# Antibody Fv variants against a Vulcanisaeta KaiB domain-containing protein

The target is a KaiB domain-containing protein from Vulcanisaeta: MAKIMIIITSKWDYLKDQLDALCTQVLKAGINCEIKSYDEPEAMKFIIRYGINNGMVRIPQIYIIDNDKVRQVKYRVTNDLKLVIDDFNNPNQ

The starting Fv, numbered sequentially along each chain, is: VH: QVQLVQSGAEVKKPGSSVKVSCKASGGTSDGYYVNWVRQAPGQGLEWMGGIILLFDYTNYAQKFQGRVTITADKSTSTAYMELSSLRSEDTAVYYCARQTLFLTGGGKLKAVWGQGTTVTVSS VL: QSVLTQPPSASGTPGQRVTISCSGSSSIMGRSGVNWYQQLPGTAPKLLIYDDDDRASGVPDRFSGSKSGTSASLAISGLQSEDEADYYCAALVDDDHPQVFGGGIKLTVL

Predicted complex (target, then binder):
Amino acid sequence: MAKIMIIITSKWDYLKDQLDALCTQVLKAGINCEIKSYDEPEAMKFIIRYGINNGMVRIPQIYIIDNDKVRQVKYRVTNDLKLVIDDFNNPNQ
Amino acid sequence: QVQLVQSGAEVKKPGSSVKVSCKASGGTSDGYYVNWVRQAPGQGLEWMGGIILLFDYTNYAQKFQGRVTITADKSTSTAYMELSSLRSEDTAVYYCARQTLFLTGGGKLKAVWGQGTTVTVSS
Amino acid sequence: QSVLTQPPSASGTPGQRVTISCSGSSSIMGRSGVNWYQQLPGTAPKLLIYDDDDRASGVPDRFSGSKSGTSASLAISGLQSEDEADYYCAALVDDDHPQVFGGGIKLTVL
Repeated sequence: MAKIMIIITSKWDYLKDQLDALCTQVLKAGINCEIKSYDEPEAMKFIIRYGINNGMVRIPQIYIIDNDKVRQVKYRVTNDLKLVIDDFNNPNQ
Repeated sequence: QVQLVQSGAEVKKPGSSVKVSCKASGGTSDGYYVNWVRQAPGQGLEWMGGIILLFDYTNYAQKFQGRVTITADKSTSTAYMELSSLRSEDTAVYYCARQTLFLTGGGKLKAVWGQGTTVTVSS
Repeated sequence: QSVLTQPPSASGTPGQRVTISCSGSSSIMGRSGVNWYQQLPGTAPKLLIYDDDDRASGVPDRFSGSKSGTSASLAISGLQSEDEADYYCAALVDDDHPQVFGGGIKLTVL
């Protein structure tokens, strides 16, 4: 089964172009990728189950689904608003 | 800029219920996380529960499960907390708090608290 | 009993750095970000730090948070008399996102 990346964002996310680029990048690596708005029913289920932390919903949220295992991909945003992802292909996380 | 204004102090008998309101000026509550915290005299803070109206999501502390109901009315920008089967131990100041629900990279969380509502339960 | 443990009091002098601690189980501290709240006498609490080390909007950078192992810390540098308050840590207890507060710590500025 191919891995699937799910990116949950908003229409107002200033990282949108970088998220589109990420999706293109992982497709080249054989990972299917979908970008969803937080207000879509499937995305809301992910947020409620995995994506509320200390009463906050960080945008974006990035998940990898592998054989029914769901892993949230950690990222950081630099002071100049660049998205940095260190370990989205790590099978042990 | 945004203010949370809570309903006034209440004196209640044991076994009754109280419903405290929390109105936001200058915005709606459906895009925010609203939670309720109480503080008995001379004691620390105790989380009771919270609501995210946008997701139809409520969550309650186990201690209050079955006695607390948290709701919100989008049209009036008002959240409510109702506590039933009151006991003397429920005497406290009840606070509502609203915080940024959606946080983007580079953004900072904002939180606003109401002034508190004193509820006194005595026979 | 509190799931998060704080010492009951701490003190410092103006201009100095003070560190306030909060401890909990490895499951809570490993899963949940820690928030820090300030409560001045007679007022509602105010959020200072969320998610271990992020400052809330409008909070000066002399307030900082950290977490290591089962312990979280709030540091206040350049201590001022107006920092005299009660300070609470908070974290999530389980996957259903219920919160819990520590017992609070009274900071006195001498």

All structures and binding outcomes here are computed predictions, not measurements.

Round 1. For the heavy-chain L103T variant, predicted binding deteriorates sharply relative to the starting design, which remains the parent. In CDR-H3, L103 rests against target R58 and forms backbone hydrogen bonds with target V57 and I59. The variant has no reliably modelled structure, but a polar side chain may be unsuitable where the two backbones pair.

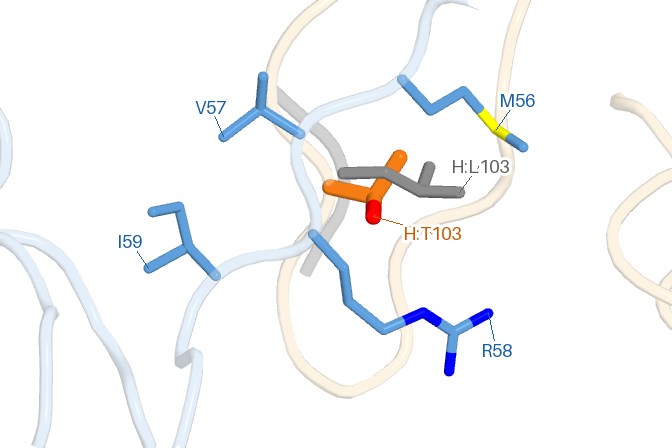
Heavy-chain L103T, with the old side chain in gray, the new one in orange, and target M56, V57, R58 and I59 in blue. The close-ups each come from a single predicted structure, whose polar contacts are dashed; the text counts only contacts that most of the models share.

Round 2. Heavy-chain T104L appears to impair predicted binding severely. The parent's threonine, also in CDR-H3, only grazes target I59. The leucine variant cannot be placed with confidence, so contacts do not explain the loss.

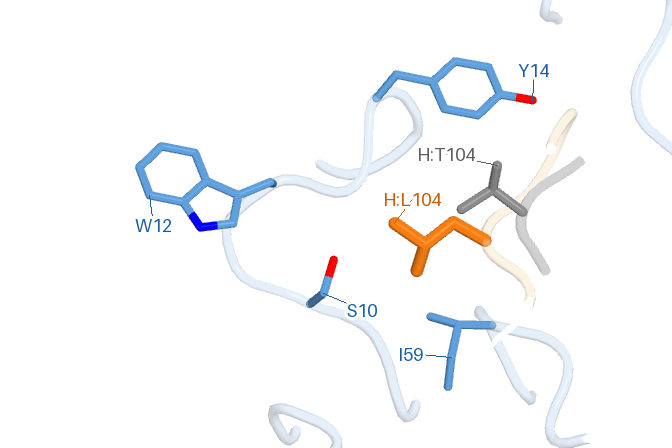
Heavy-chain T104L beside target S10, W12, Y14 and I59.

Round 3. With heavy-chain Y57R and L109Y, the modelled complex seems far more loosely bound. In the parent, Y57 of CDR-H2 lies against target I48, and L109 of CDR-H3 against target M56. A charge or a bulky ring could disrupt these hydrophobic contacts, but the variant's geometry is uncertain and neither swap can be blamed alone.

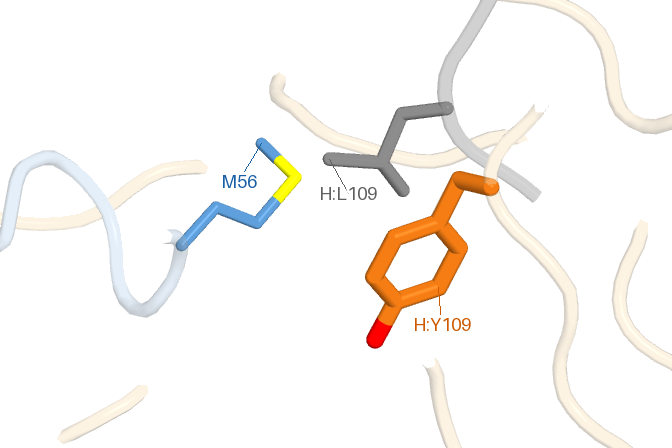
Heavy-chain L109Y beside target M56.

Round 4. For the heavy-chain T104H variant, predicted binding improves, and it becomes the parent. Where threonine only brushed target I59, histidine packs against both I59 and D13, and heavy-chain L103 gains contact with target M56. Given the leucine result, a flat ring probably matters more here than added size.

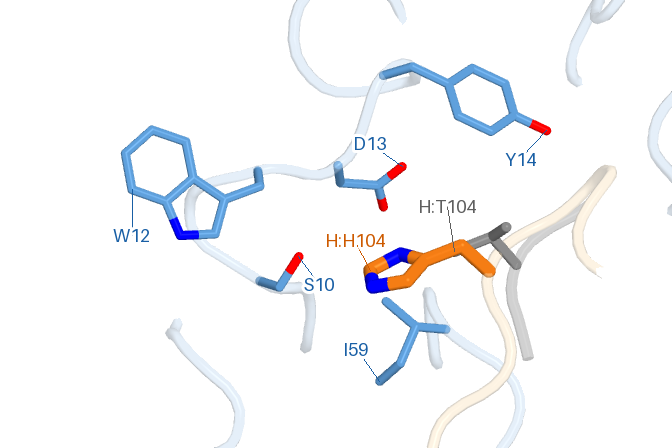
Heavy-chain T104H with target S10, W12, D13, Y14 and I59.

Round 5. Heavy-chain F55T with light-chain Y50L appears to impair predicted binding greatly, and neither swap is kept. F55 in CDR-H2 covers the helical target residues M44, I47 and I48, while Y50 in the light-chain framework meets target M56. No dependable binding arrangement emerges for the variant. Smaller side chains plausibly leave these hydrophobic surfaces uncovered, though their separate effects are unknown.

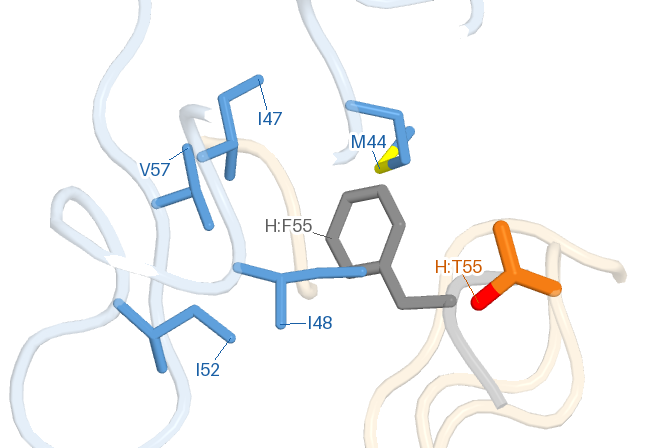
Heavy-chain F55T with target M44, I47, I48, I52 and V57.

Round 6. With heavy-chain G31K, the modelled complex seems more tightly bound, and the swap is carried forward. The CDR-H1 glycine has no consistent target contact, and lysine only just reaches target Y38. So light a touch does not account for the gain.

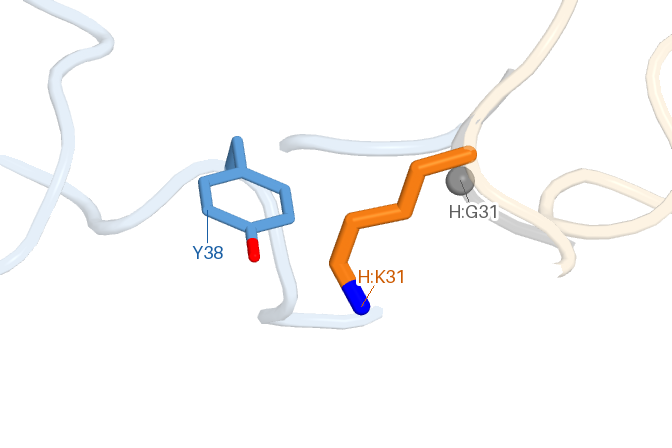
Heavy-chain G31K beside target Y38.

Round 7. For the heavy-chain L54F variant, binding is predicted to improve, making it the new parent. Leucine at this CDR-H2 position skims target Y38 and M44, whereas phenylalanine settles against both and against target D39. Light-chain N35 also gains contact with target N54. The larger ring probably fills space that leucine leaves open beside the aromatic and sulfur-containing side chains.

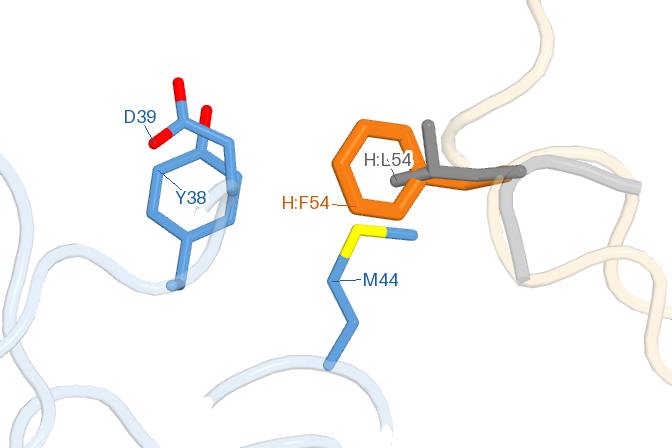
Heavy-chain L54F with target Y38, D39 and M44.

Round 8. Heavy-chain Y33F appears to impair predicted binding severely, so the parent keeps tyrosine. Either ring at this CDR-H1 position lies against target G55, and the variant even adds a hydrogen bond from the light-chain G33 backbone to target N53. The hydroxyl seems important, but the contacts do not show why.

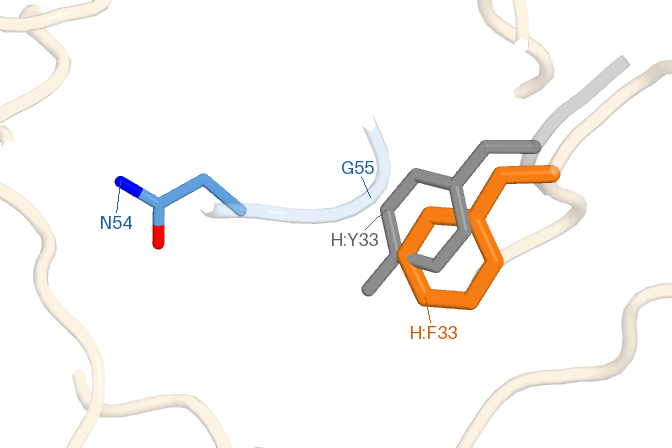
Heavy-chain Y33F beside target N54 and G55.

Round 9. With heavy-chain L101I, the modelled complex seems more loosely bound, and the swap is dropped. This CDR-H3 residue keeps its backbone hydrogen bond to target V57 but no longer packs against it. Although heavy-chain F55 gains contact with V57, heavy-chain G105 loses its backbone bond to target I59, and light-chain G33 and N35 lose contacts with target N54. Branching nearer the backbone may shift the loop and its surroundings.

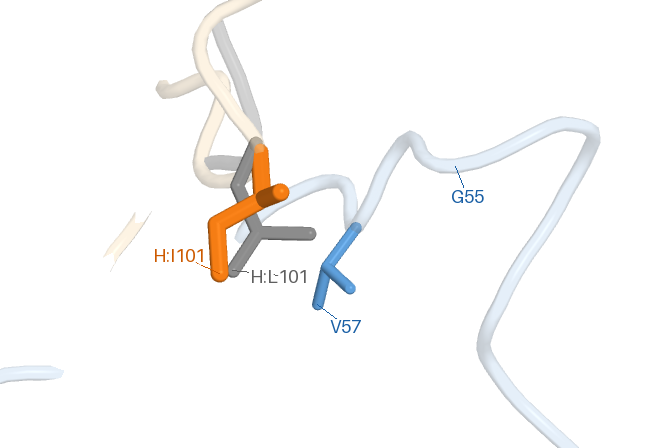
Heavy-chain L101I beside target G55 and V57.

Round 10. For the heavy-chain L109S variant, computed binding deteriorates steeply, and the parent stands. Leucine sits against target M56, which serine hardly reaches. Light-chain D51 also stops packing against M56, and heavy-chain Y57 loses target I52. New contacts from heavy-chain L103 to target R58 and from light-chain N35 to target N54 do not compensate, suggesting that the methionine needs a hydrophobic partner here.

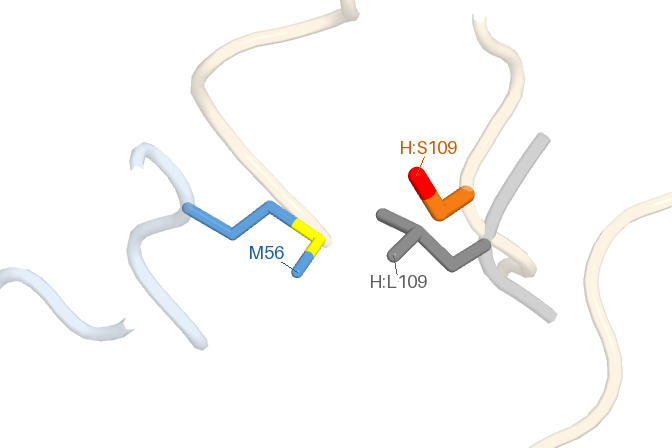
Heavy-chain L109S beside target M56.

Round 11. Heavy-chain L103V with light-chain L92D appears to improve predicted binding, and both swaps enter the parent. Valine preserves leucine's contact with target M56 and its backbone bonds to target V57 and I59. In CDR-L3, aspartate stays against target N54 and adds a hydrogen bond to its backbone. Light-chain G33 and Q99 gain hydrogen bonds to target N53 and N54, respectively. A polar residue plausibly suits this asparagine pair, but neither swap is tested alone. Because valine resembles threonine in shape, the loss in round 1 may reflect polarity more than branching.

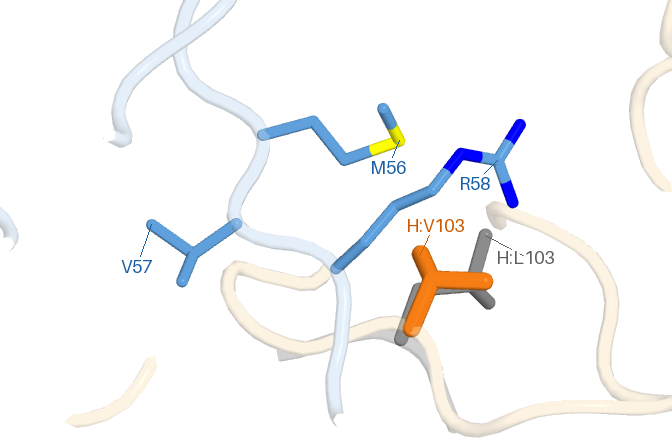
Heavy-chain L103V with target M56, V57 and R58.

Round 12. With heavy-chain H104F, the modelled complex seems about as tightly bound, and histidine stays. Phenylalanine retains the contact with target I59 and adds target W12 and Y38, without evident benefit. This fits a preference for an aromatic ring, polar or not.

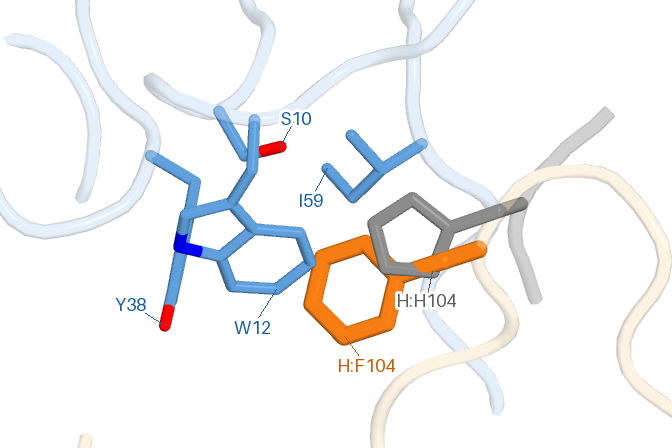
Heavy-chain H104F with target S10, W12, Y38 and I59.

Round 13. For the heavy-chain L101Y variant, predicted binding deteriorates greatly, leaving the parent unchanged. Like leucine, tyrosine touches target V57 and bonds to its backbone. However, heavy-chain F102 loses contact with V57, and light-chain D51 loses a hydrogen bond to target N53. The ring may crowd a site that, as isoleucine also suggests, closely matches leucine's shape.

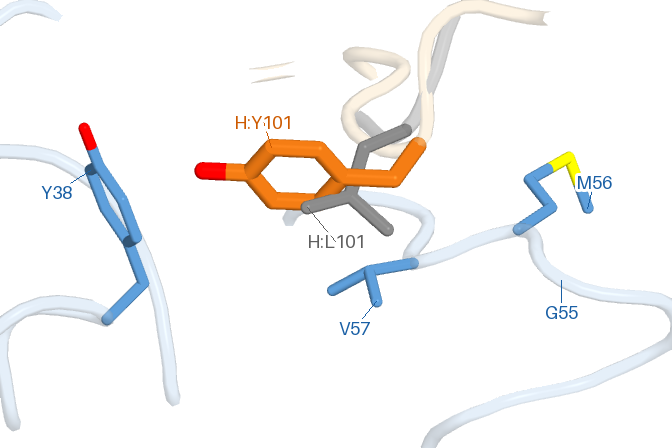
Heavy-chain L101Y with target Y38, G55, M56 and V57.

Round 14. Heavy-chain G105P with light-chain Q99R appears to have essentially no effect on predicted binding, and neither is adopted. In CDR-H3, proline, which lacks a backbone NH, trades glycine's hydrogen bonds to target Y14 and I59 for packing against target D13 and L15. In CDR-L3, arginine keeps glutamine's hydrogen bond to target N54, adding packing and a bond to its backbone, while light-chain H97 loses its bond to target R49. These gains and losses may cancel.

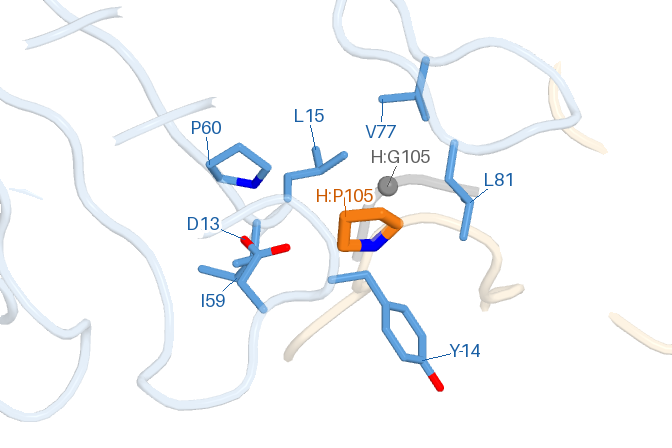
Heavy-chain G105P with target residues including D13, Y14, L15 and I59.

Round 15. With heavy-chain F102W, the modelled complex seems more loosely bound, so phenylalanine stays. Both CDR-H3 side chains meet target Y38, V57 and I59. The contacts leave the decline unexplained, although the larger ring may fit less comfortably.

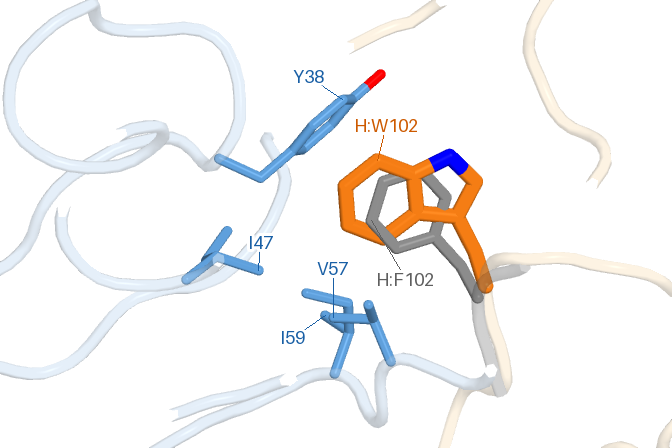
Heavy-chain F102W with target Y38, I47, V57 and I59.

The best design overall is the round 11 variant, which is predicted to bind far better than the start. It carries heavy-chain G31K, L54F, L103V and T104H together with light-chain L92D: VH: QVQLVQSGAEVKKPGSSVKVSCKASGGTSDKYYVNWVRQAPGQGLEWMGGIILFFDYTNYAQKFQGRVTITADKSTSTAYMELSSLRSEDTAVYYCARQTLFVHGGGKLKAVWGQGTTVTVSS VL: QSVLTQPPSASGTPGQRVTISCSGSSSIMGRSGVNWYQQLPGTAPKLLIYDDDDRASGVPDRFSGSKSGTSASLAISGLQSEDEADYYCAADVDDDHPQVFGGGIKLTVL

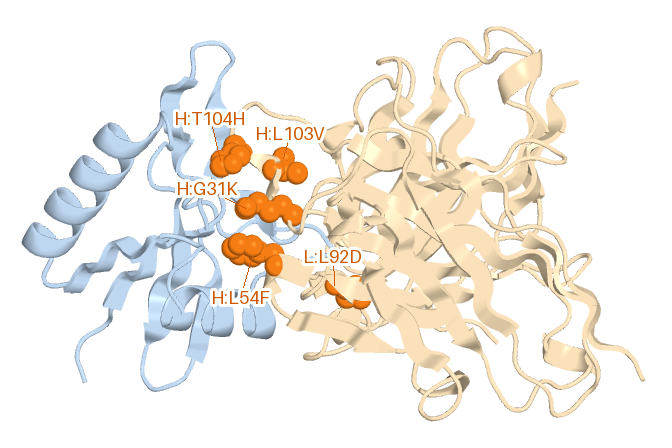
The final complex, with the target in pale blue, the binder in pale orange, and side chains that differ from the start as orange spheres.

The predictions favor a CDR-H3 that pairs its backbone with the target strand at V57 and I59. In the heavy chain, this goes with leucine at 101, phenylalanine at 102, a nonpolar residue at 103 and a flat ring at 104. They also favor aromatic residues at heavy-chain 54, 55 and 57 over target Y38, M44, I47 and I48, along with heavy-chain Y33 and K31. Heavy-chain L109 and light-chain Y50 cover target M56, light-chain D51 and D54 form salt bridges with target R58, and polar light-chain D92, H97 and Q99 hydrogen-bond to the target loop around I52 and N54.

The predictions disfavor small polar residues at heavy-chain 103 and 109, leucine at 104, a reshaped side chain at 101, extra bulk at 102, and loss of the hydroxyl at 33. Replacing the rings at heavy-chain 55 and 57 or light-chain 50 also looks risky, though that evidence comes only from paired swaps.